# Shaping a minibinder against an Acetobacter phage tail assembly protein

The binder covers a largely helical surface of the Acetobacter phage tail assembly protein, where hydrophobic side chains lie among acidic residues, beside a lysine-rich loop.

Target sequence: MSDTSKLTKKDPLADPRVTKNDDGSYTVQLTQSVQLIKDEPPLTSVTLGRVKGRSMVSMLDATGEGSRLEKLLLASADLVGPKGEAFMDNVEASDFLLLIGVASTFLASGQTTGQ

Starting binder, 94 residues: RYRRISFRKIVSFLDALLDGEPVEELDEEERREIVAAAPEIKRRLSLATLAEILREAYEEVEEEMEEEGEDDESEFMRRFARRVAEKMIEELNS

This is the structural model for those sequences.
């Protein structure tokens, strides 16, 4: 327990753009919509849920902490393949940072220490 | 509001910094302390804590540059990188 932390301890789940769904997932409204597929409506929100065990292993095997955060987000959002690539190419950084904050809360319920 | 800063750049920066690789945003002197602390950072700071550090650093630099009227992306990344490194060290010392 740290009592001298300098972080503001802002809870990402308290952000007004975040809505908790009945199934325990969270839907996050984006400030900048993301075009995934040409000629289809862009994404205006992302729904984040718990990561499946195989995706969790893949995330933990990533070679770096930034790569782990990326894999966490994509797995939590179920953004696989070309959709994930388009999302990463186009998501606004402040939106991404809220998204990984929300996605990381699923780790806190069982995987926060030591990773 | 700043030009879109790629998440890929943030991922690449964090991976490179904590692996002890050169990063274009910091010179060798600026990165020396953080590179020396990198094993401890990886061991002690959770992904959730790193996410919070990134969010906080981004918001602080965004506010600073907005108040100054500065909108250069390279300057944003340089300040962001320094702020992230500072916050990681501060968190280890807390």
């Amino acid at each position: 327990m740290s009592d001298t932390s300098k972080l503001t301890k802002k809870d990402p789940l308290a952000d007004p753009r975040v809505t908790k769904n009945d199934d325990g997932s969270y839907t996050v409204q984006l400030t900048q919509s993301v075009q995934l597929i040409k000629d289809e409506p862009p994404l205006t929100s992302v729904t984040l849920g718990r990561v499946k065990g195989r995706s969790m292993v893949s995330m933990l095997d990533a070679t770096g902490e930034g790569s782990r955060l990326e894999k966490l987000l994509l797995a939590s959002a179920d953004l696989v393949g070309p959709k994930g690539e388009a999302f990463m190419d186009n998501v606004e950084a402040s939106d991404f940072l809220l998204l990984i904050g929300v996605a990381s809360t699923f780790l806190a319920s069982g995987q926060t220490t030591g990773q | 509001r700043y030009r879109r800063i790629s998440f890929r750049k943030i991922v690449s920066f964090l991976d490179a910094l904590l692996d002890g690789e050169p990063v274009e945003e910091l010179d060798e002197e600026e990165r020396r302390e953080i590179v020396a602390a990198a094993p401890e950072i990886k061991r002690r700071l959770s992904l959730a804590t790193l996410a919070e550090i990134l969010r906080e650093a981004y918001e602080e630099v965004e506010e600073e540059m907005e108040e100054e009227g500065e909108d250069d992306e390279s300057e944003f990344m340089r300040r962001f990188a320094r702020r992230v490194a500072e916050k990681m060290i501060e968190e280890l010392n807390s």

All structures and outcomes here are computed, not measured in a laboratory. Each candidate makes substitutions in the incumbent, the best binder so far.

## 1. Phe7Leu, Glu56Phe and Ser94Lys

These substitutions lower predicted binding relative to the start, which remains the incumbent. In helix 1, Leu7 keeps target Met88, Val91 and Phe96 but loses Glu70. In helix 3, Phe56 rests against target Lys9, giving up the glutamate's hydrogen bonds to Thr8, a plausible cost. Terminal residue 94 has no lasting contact either way.

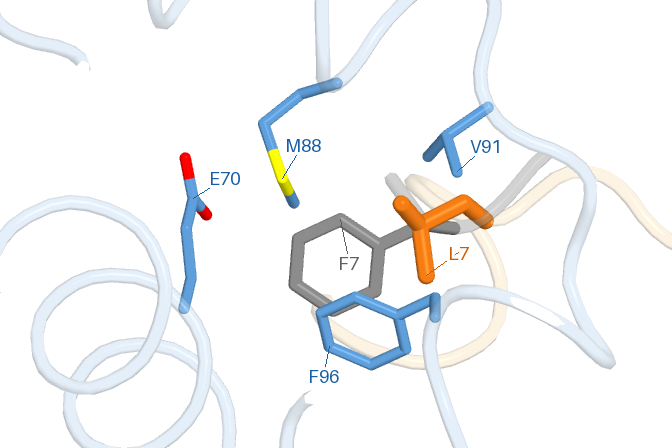
Phe7Leu near target Glu70, Met88, Val91 and Phe96, with the old side chain gray, the new one orange and target residues blue. In every panel, a dashed line is a polar contact in that particular model; the text goes by what most predictions agree on, which may be fewer bonds.

## 2. Arg55Val, Tyr58Phe and Glu90Tyr

Given these changes, the model expects greatly diminished binding, and they are dropped. Helix 3 positions 55 and 58 keep target Leu97 but release Pro12, Ala93 and Ser94, while position 90 in helix 4 leaves target Lys6. The binder shifts, perhaps because helix 3 is less well anchored.

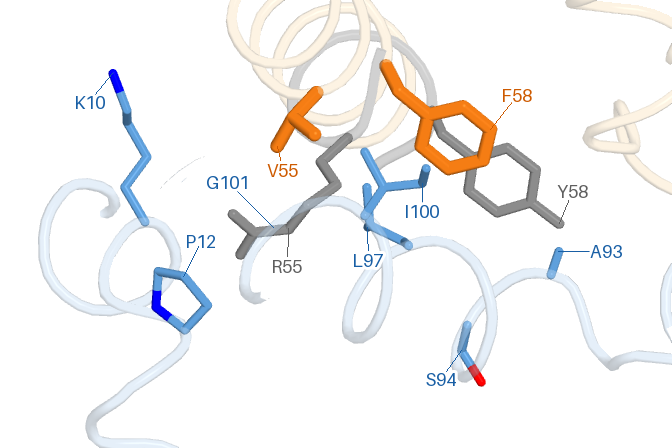
Arg55Val and Tyr58Phe with target Pro12, Ala93, Ser94 and Leu97.

## 3. Lys42Arg

When Lys42Arg is applied, predicted binding stays about the same, and the incumbent stands. Either side chain reaches from helix 2 to target Glu65, as suits two long, positively charged residues.

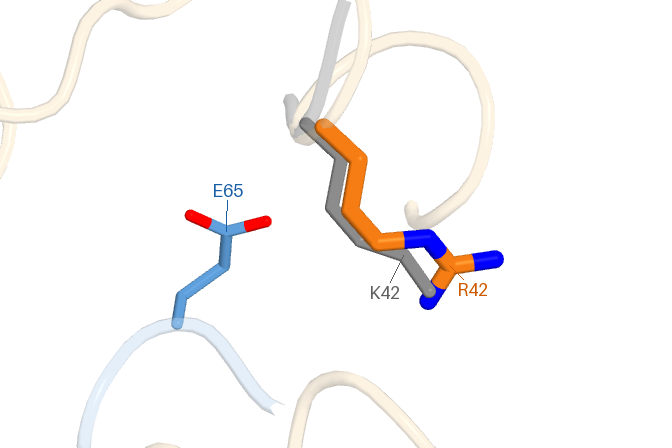
Lys42Arg beside target Glu65.

## 4. Leu14Phe, Leu47Tyr and Glu52Leu

This trio raises predicted binding, and the candidate becomes the incumbent. In helix 1, Phe14 trades target Glu65 and Gly66 for Arg68 and Leu69. In helix 3, Tyr47 leaves target Met59, Arg68 and Leu69, keeps Leu107, and reaches the tail from Gln111 to Thr113, forming a backbone hydrogen bond with Gln111. Leu52 lies against target Lys9 instead of hydrogen bonding to its backbone. The larger aromatic surfaces may help, but no substitution is isolated.

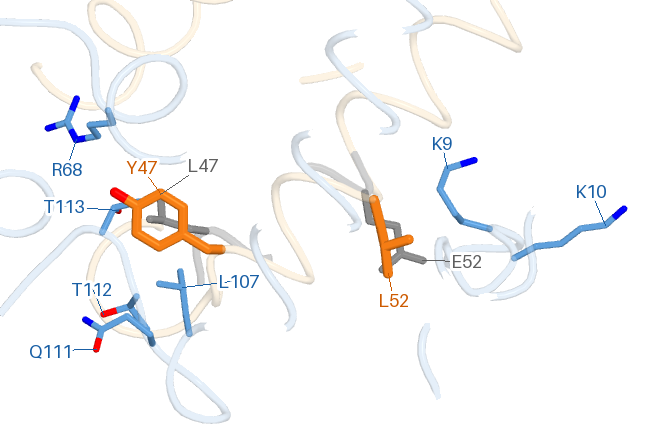
Leu47Tyr and Glu52Leu with target Lys9, Leu107, Gln111, Thr112 and Thr113.

## 5. Arg43Ser, Ala51Leu and Arg55Ile

With these substitutions, expected binding is much poorer, so none is kept. In the incumbent, helix 2's Arg43 grazes target Thr112. On helix 3, Ala51 meets target Ile100, while Arg55 touches target Leu97 and Leu98 and pairs with target Asp15. The candidate cannot be placed reliably, so crowding at 51 or lost charge at 55 remains conjecture.

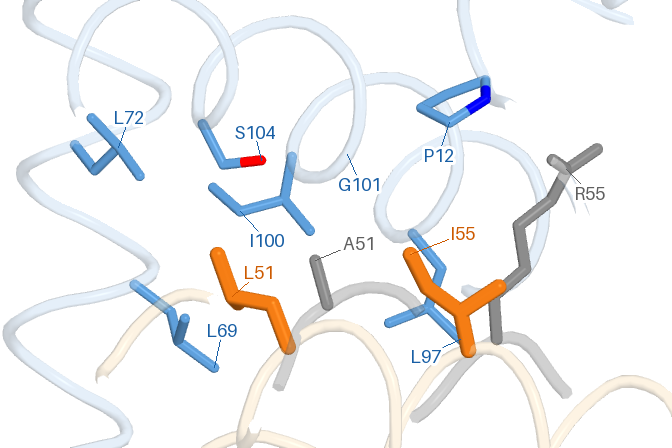
Arg55Ile and Ala51Leu with target Pro12, Leu97 and Ile100.

## 6. Ser94Tyr

Applying Ser94Tyr leaves modelled binding essentially unchanged, and serine stays. Neither residue engages the target steadily from the binder's C-terminus.

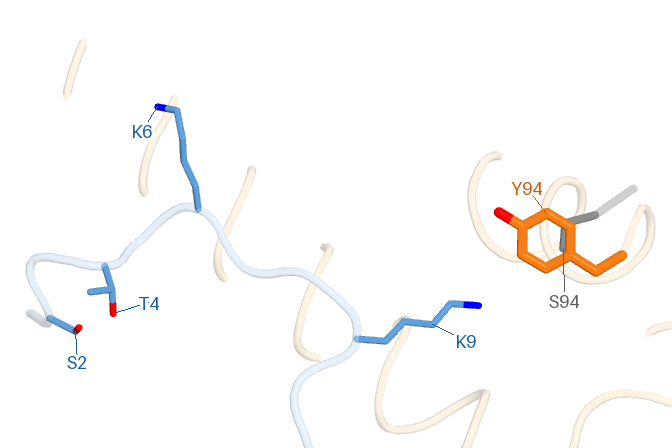
Ser94Tyr with target Ser2, Thr4, Lys6 and Lys9.

## 7. Phe7Ala

Phe7Ala sends predicted binding sharply up, giving a new incumbent. Alanine retains target Phe96 but gives up Met88 and Val91. Neighbouring binder Arg8 now meets target Met88 and gains a salt bridge and hydrogen bond with Glu85, although helix 1 loses contacts with target Arg68. Removing the ring probably lets this end of the helix settle more comfortably.

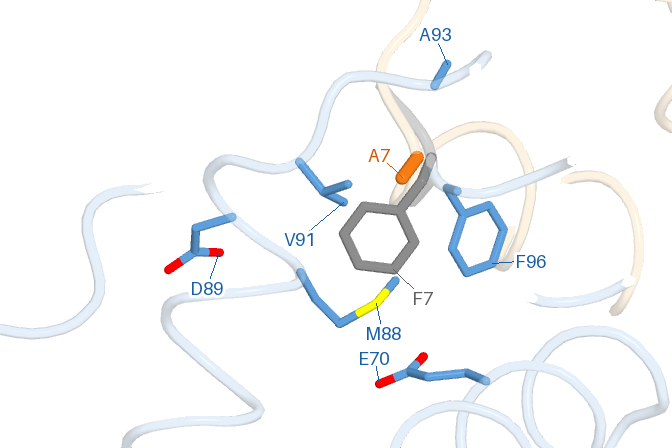
Phe7Ala among target Met88, Val91 and Phe96.

## 8. Lys42Arg

Given Lys42Arg on this incumbent, the model expects roughly unaltered binding, so lysine remains. Arginine exchanges packing against target Glu65 and Thr113 for a Glu65 salt bridge and an added backbone hydrogen bond to Gly114. Competition from water may limit what these polar contacts contribute.

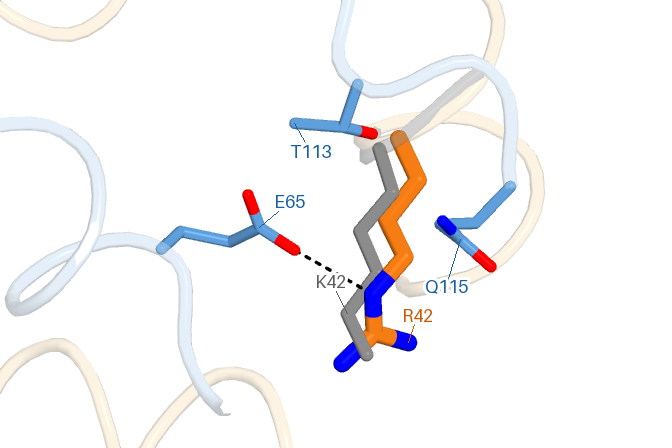
Lys42Arg with target Glu65, Thr113 and Gln115.

## 9. Arg8Tyr, Ala48Ser and Leu50His

When these are applied, computed binding holds about level, and none carries forward. Tyr8 touches target Met88 and Asp89 but forfeits the salt bridges to Glu85 and Asp89. In helix 3, Ser48 adds hydrogen bonding to target Ser104, and His50 newly reaches target Thr113. Gains and losses may cancel, or all may be small.

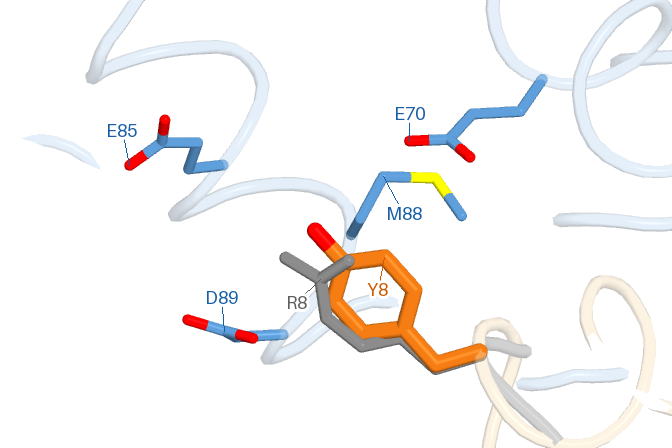
Arg8Tyr near target Glu85, Met88 and Asp89.

## 10. Ala7Ser, Arg31Tyr and Leu50Lys

This set leaves predicted binding flat against the incumbent, which stays. Ser7, still small, keeps target Phe96 and hydrogen bonds to the Val91 backbone. Lys50 gains a salt bridge with target Glu65, while position 31 in helix 2 remains unengaged. Extra polar contacts bring no evident net benefit.

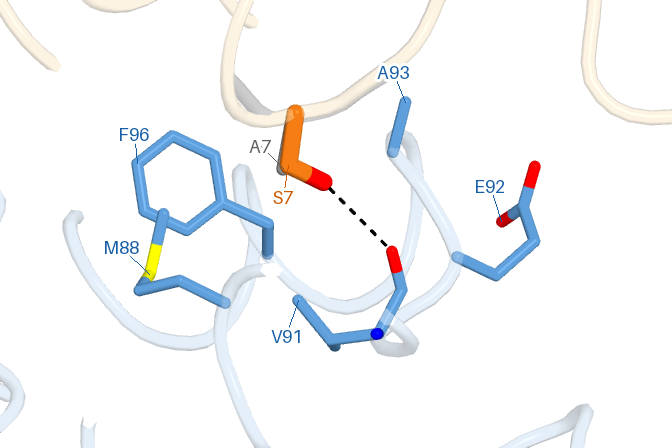
Ala7Ser beside target Val91 and Phe96.

## 11. Arg44Leu, Tyr47Thr and Lys87Tyr

With this combination, expected binding is little altered, and it is not adopted. Of the tyrosine's broad patch, which by now spans target Met59, Leu60, Arg68, Leu69 and the tail, Thr47 retains only Leu107. Leu44 in helix 2 loses a faint contact with target Thr112, and Tyr87 in helix 4 settles against target Lys6 and Leu7. Either something compensates, or Tyr47 matters less than its footprint suggests.

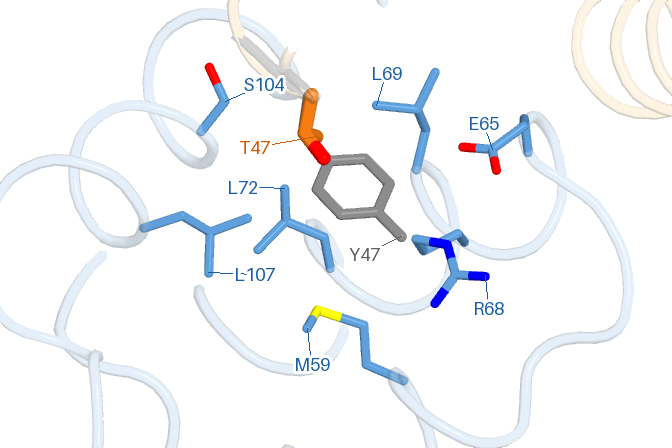
Tyr47Thr with target Met59, Arg68, Leu69 and Leu107.

## 12. Ala7Ser, Lys42Arg and Ala48Glu

Once these are made, binding is predicted to persist much as before, leaving the incumbent in place. Ser7 again bonds to target Val91. Arg42 leaves target Glu65 and moves its backbone hydrogen bonds from Thr113 to Thr112 and Gly114. Glu48 lies against target Ser104 and Thr105. The interface appears to rearrange without improving.

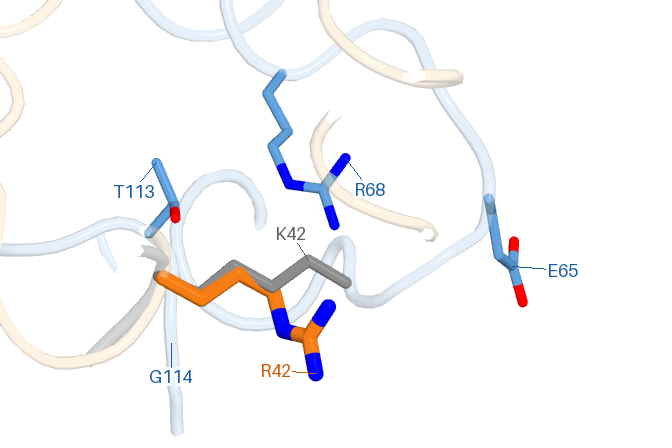
Lys42Arg near target Glu65, Arg68, Thr113 and Gly114.

## 13. Phe14Glu, Ala48Asn and Glu90Asn

These substitutions drive predicted binding far down and are discarded. Phe14 covers target Glu65, Gly66 and Leu69, whereas Glu14 only hydrogen bonds to Ser67. Asn48 bonds to target Ser104, and Asn90 loses marginal contact with target Thr4 and Lys6. Replacing hydrophobic packing with negative charge near target Glu65 is a likely cause, though it is not tested alone.

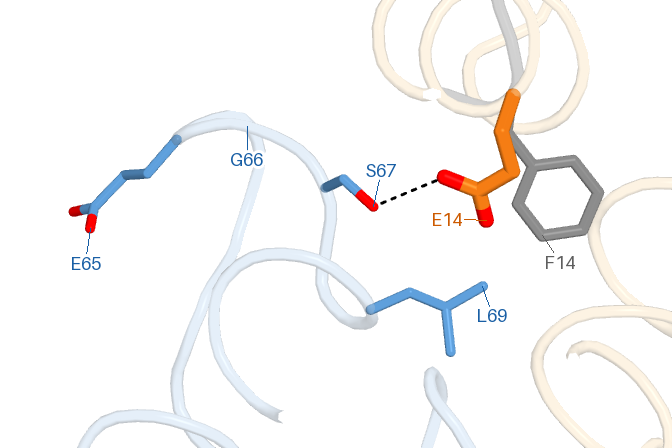
Phe14Glu with target Glu65, Gly66, Ser67 and Leu69.

## 14. Leu54Phe

Given Leu54Phe, the model expects diminished binding, so leucine stays. From helix 3, leucine brushes target Leu69, Leu97 and Ile100, while phenylalanine brushes only Leu97. Binder Glu59 also loses its salt bridge to target Lys10, suggesting that the rigid ring disturbs how the helix sits.

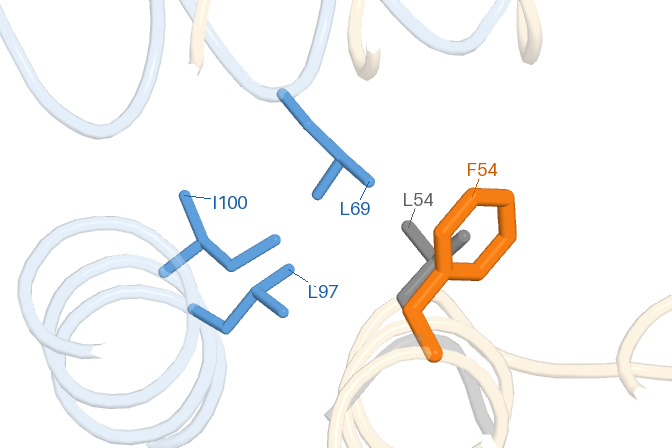
Leu54Phe near target Leu69, Leu97 and Ile100.

## 15. Lys87Tyr

When Lys87Tyr is applied alone, modelled binding hardly moves, and the incumbent holds. A glancing contact with target Leu7 becomes packing against Lys6 and Leu7. Binder Arg55, however, approaches target Arg17, and repulsion may offset any gain.

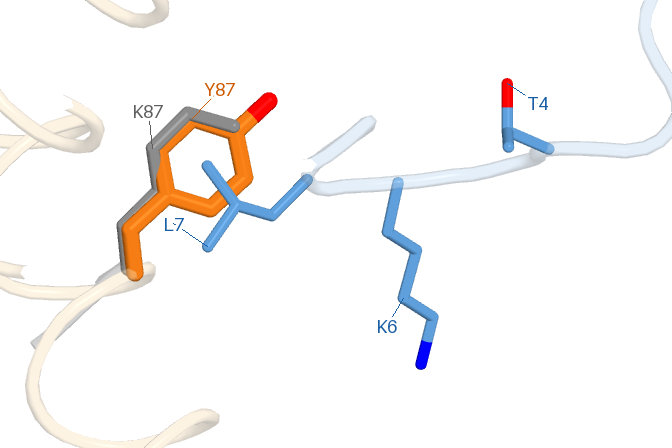
Lys87Tyr beside target Thr4, Lys6 and Leu7.

## 16. Arg8Asn

Arg8Asn leaves predicted binding level with the incumbent and is not retained. Asparagine keeps target Met88 and hydrogen bonds to Asp89, while the salt bridges to Glu85 and Asp89 disappear. Positive charge here therefore seems dispensable.

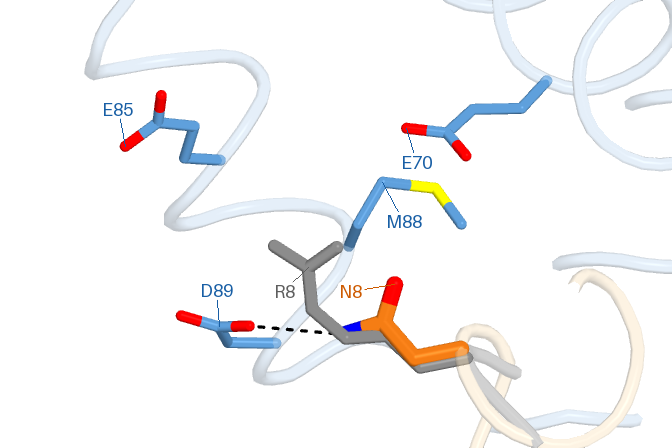
Arg8Asn with target Glu85, Met88 and Asp89.

## 17. Arg3Gly, Arg44Lys and Leu52Tyr

Given these changes, expected binding is about the same, and the incumbent remains. Loop position 3 stays unengaged, Lys44 loses a slight touch on target Thr112, and Tyr52 exchanges target Leu7 for Lys9 while keeping Lys10. The lysines' hydrocarbon stems may accommodate either partner.

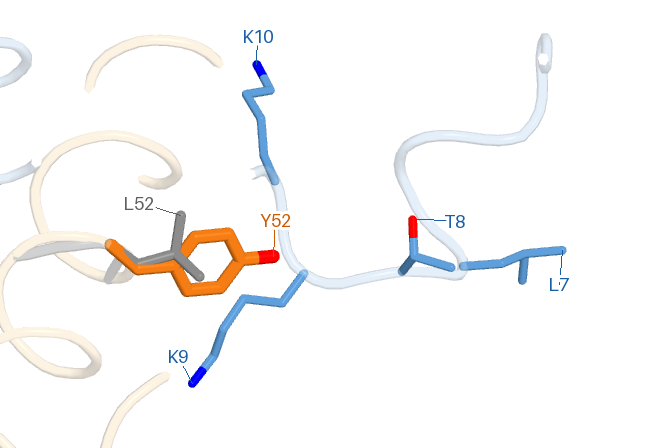
Leu52Tyr along target Leu7, Thr8, Lys9 and Lys10.

## What the predictions favor

The best design overall is candidate 7, which carries Phe7Ala, Leu14Phe, Leu47Tyr and Glu52Leu and is predicted to bind far better than the start.

Final sequence: RYRRISARKIVSFFDALLDGEPVEELDEEERREIVAAAPEIKRRLSYATLALILREAYEEVEEEMEEEGEDDESEFMRRFARRVAEKMIEELNS

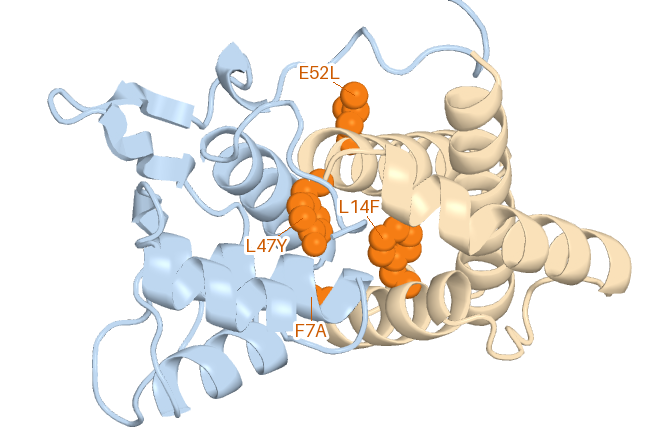
The final complex, with the target pale blue, the binder pale orange and side chains that differ from the start as orange spheres.

Binder helices 1 and 3 carry most of the modelled interface. On helix 1, the predictions favor a small residue at 7, facing target Phe96, and apparently a hydrophobic one at 14. Binder Asp15 hydrogen bonds to the target backbone from Glu65 to Ser67, though it is never varied.

On helix 3, they favor keeping small Ala51, aliphatic Leu54, long, cationic Arg55 and aromatic Tyr58 along the target helix bearing Leu97 and Ile100. Of these positions, only 54 is tested alone. Binder positions 8, 42, 47 and 52 appear more tolerant, and added polar contacts bring little by themselves.

The predictions argue against phenylalanine at 7 or 54 and, less certainly because other substitutions accompany them, against an acid at 14, bulk at 51 or a branched hydrophobic residue at 55.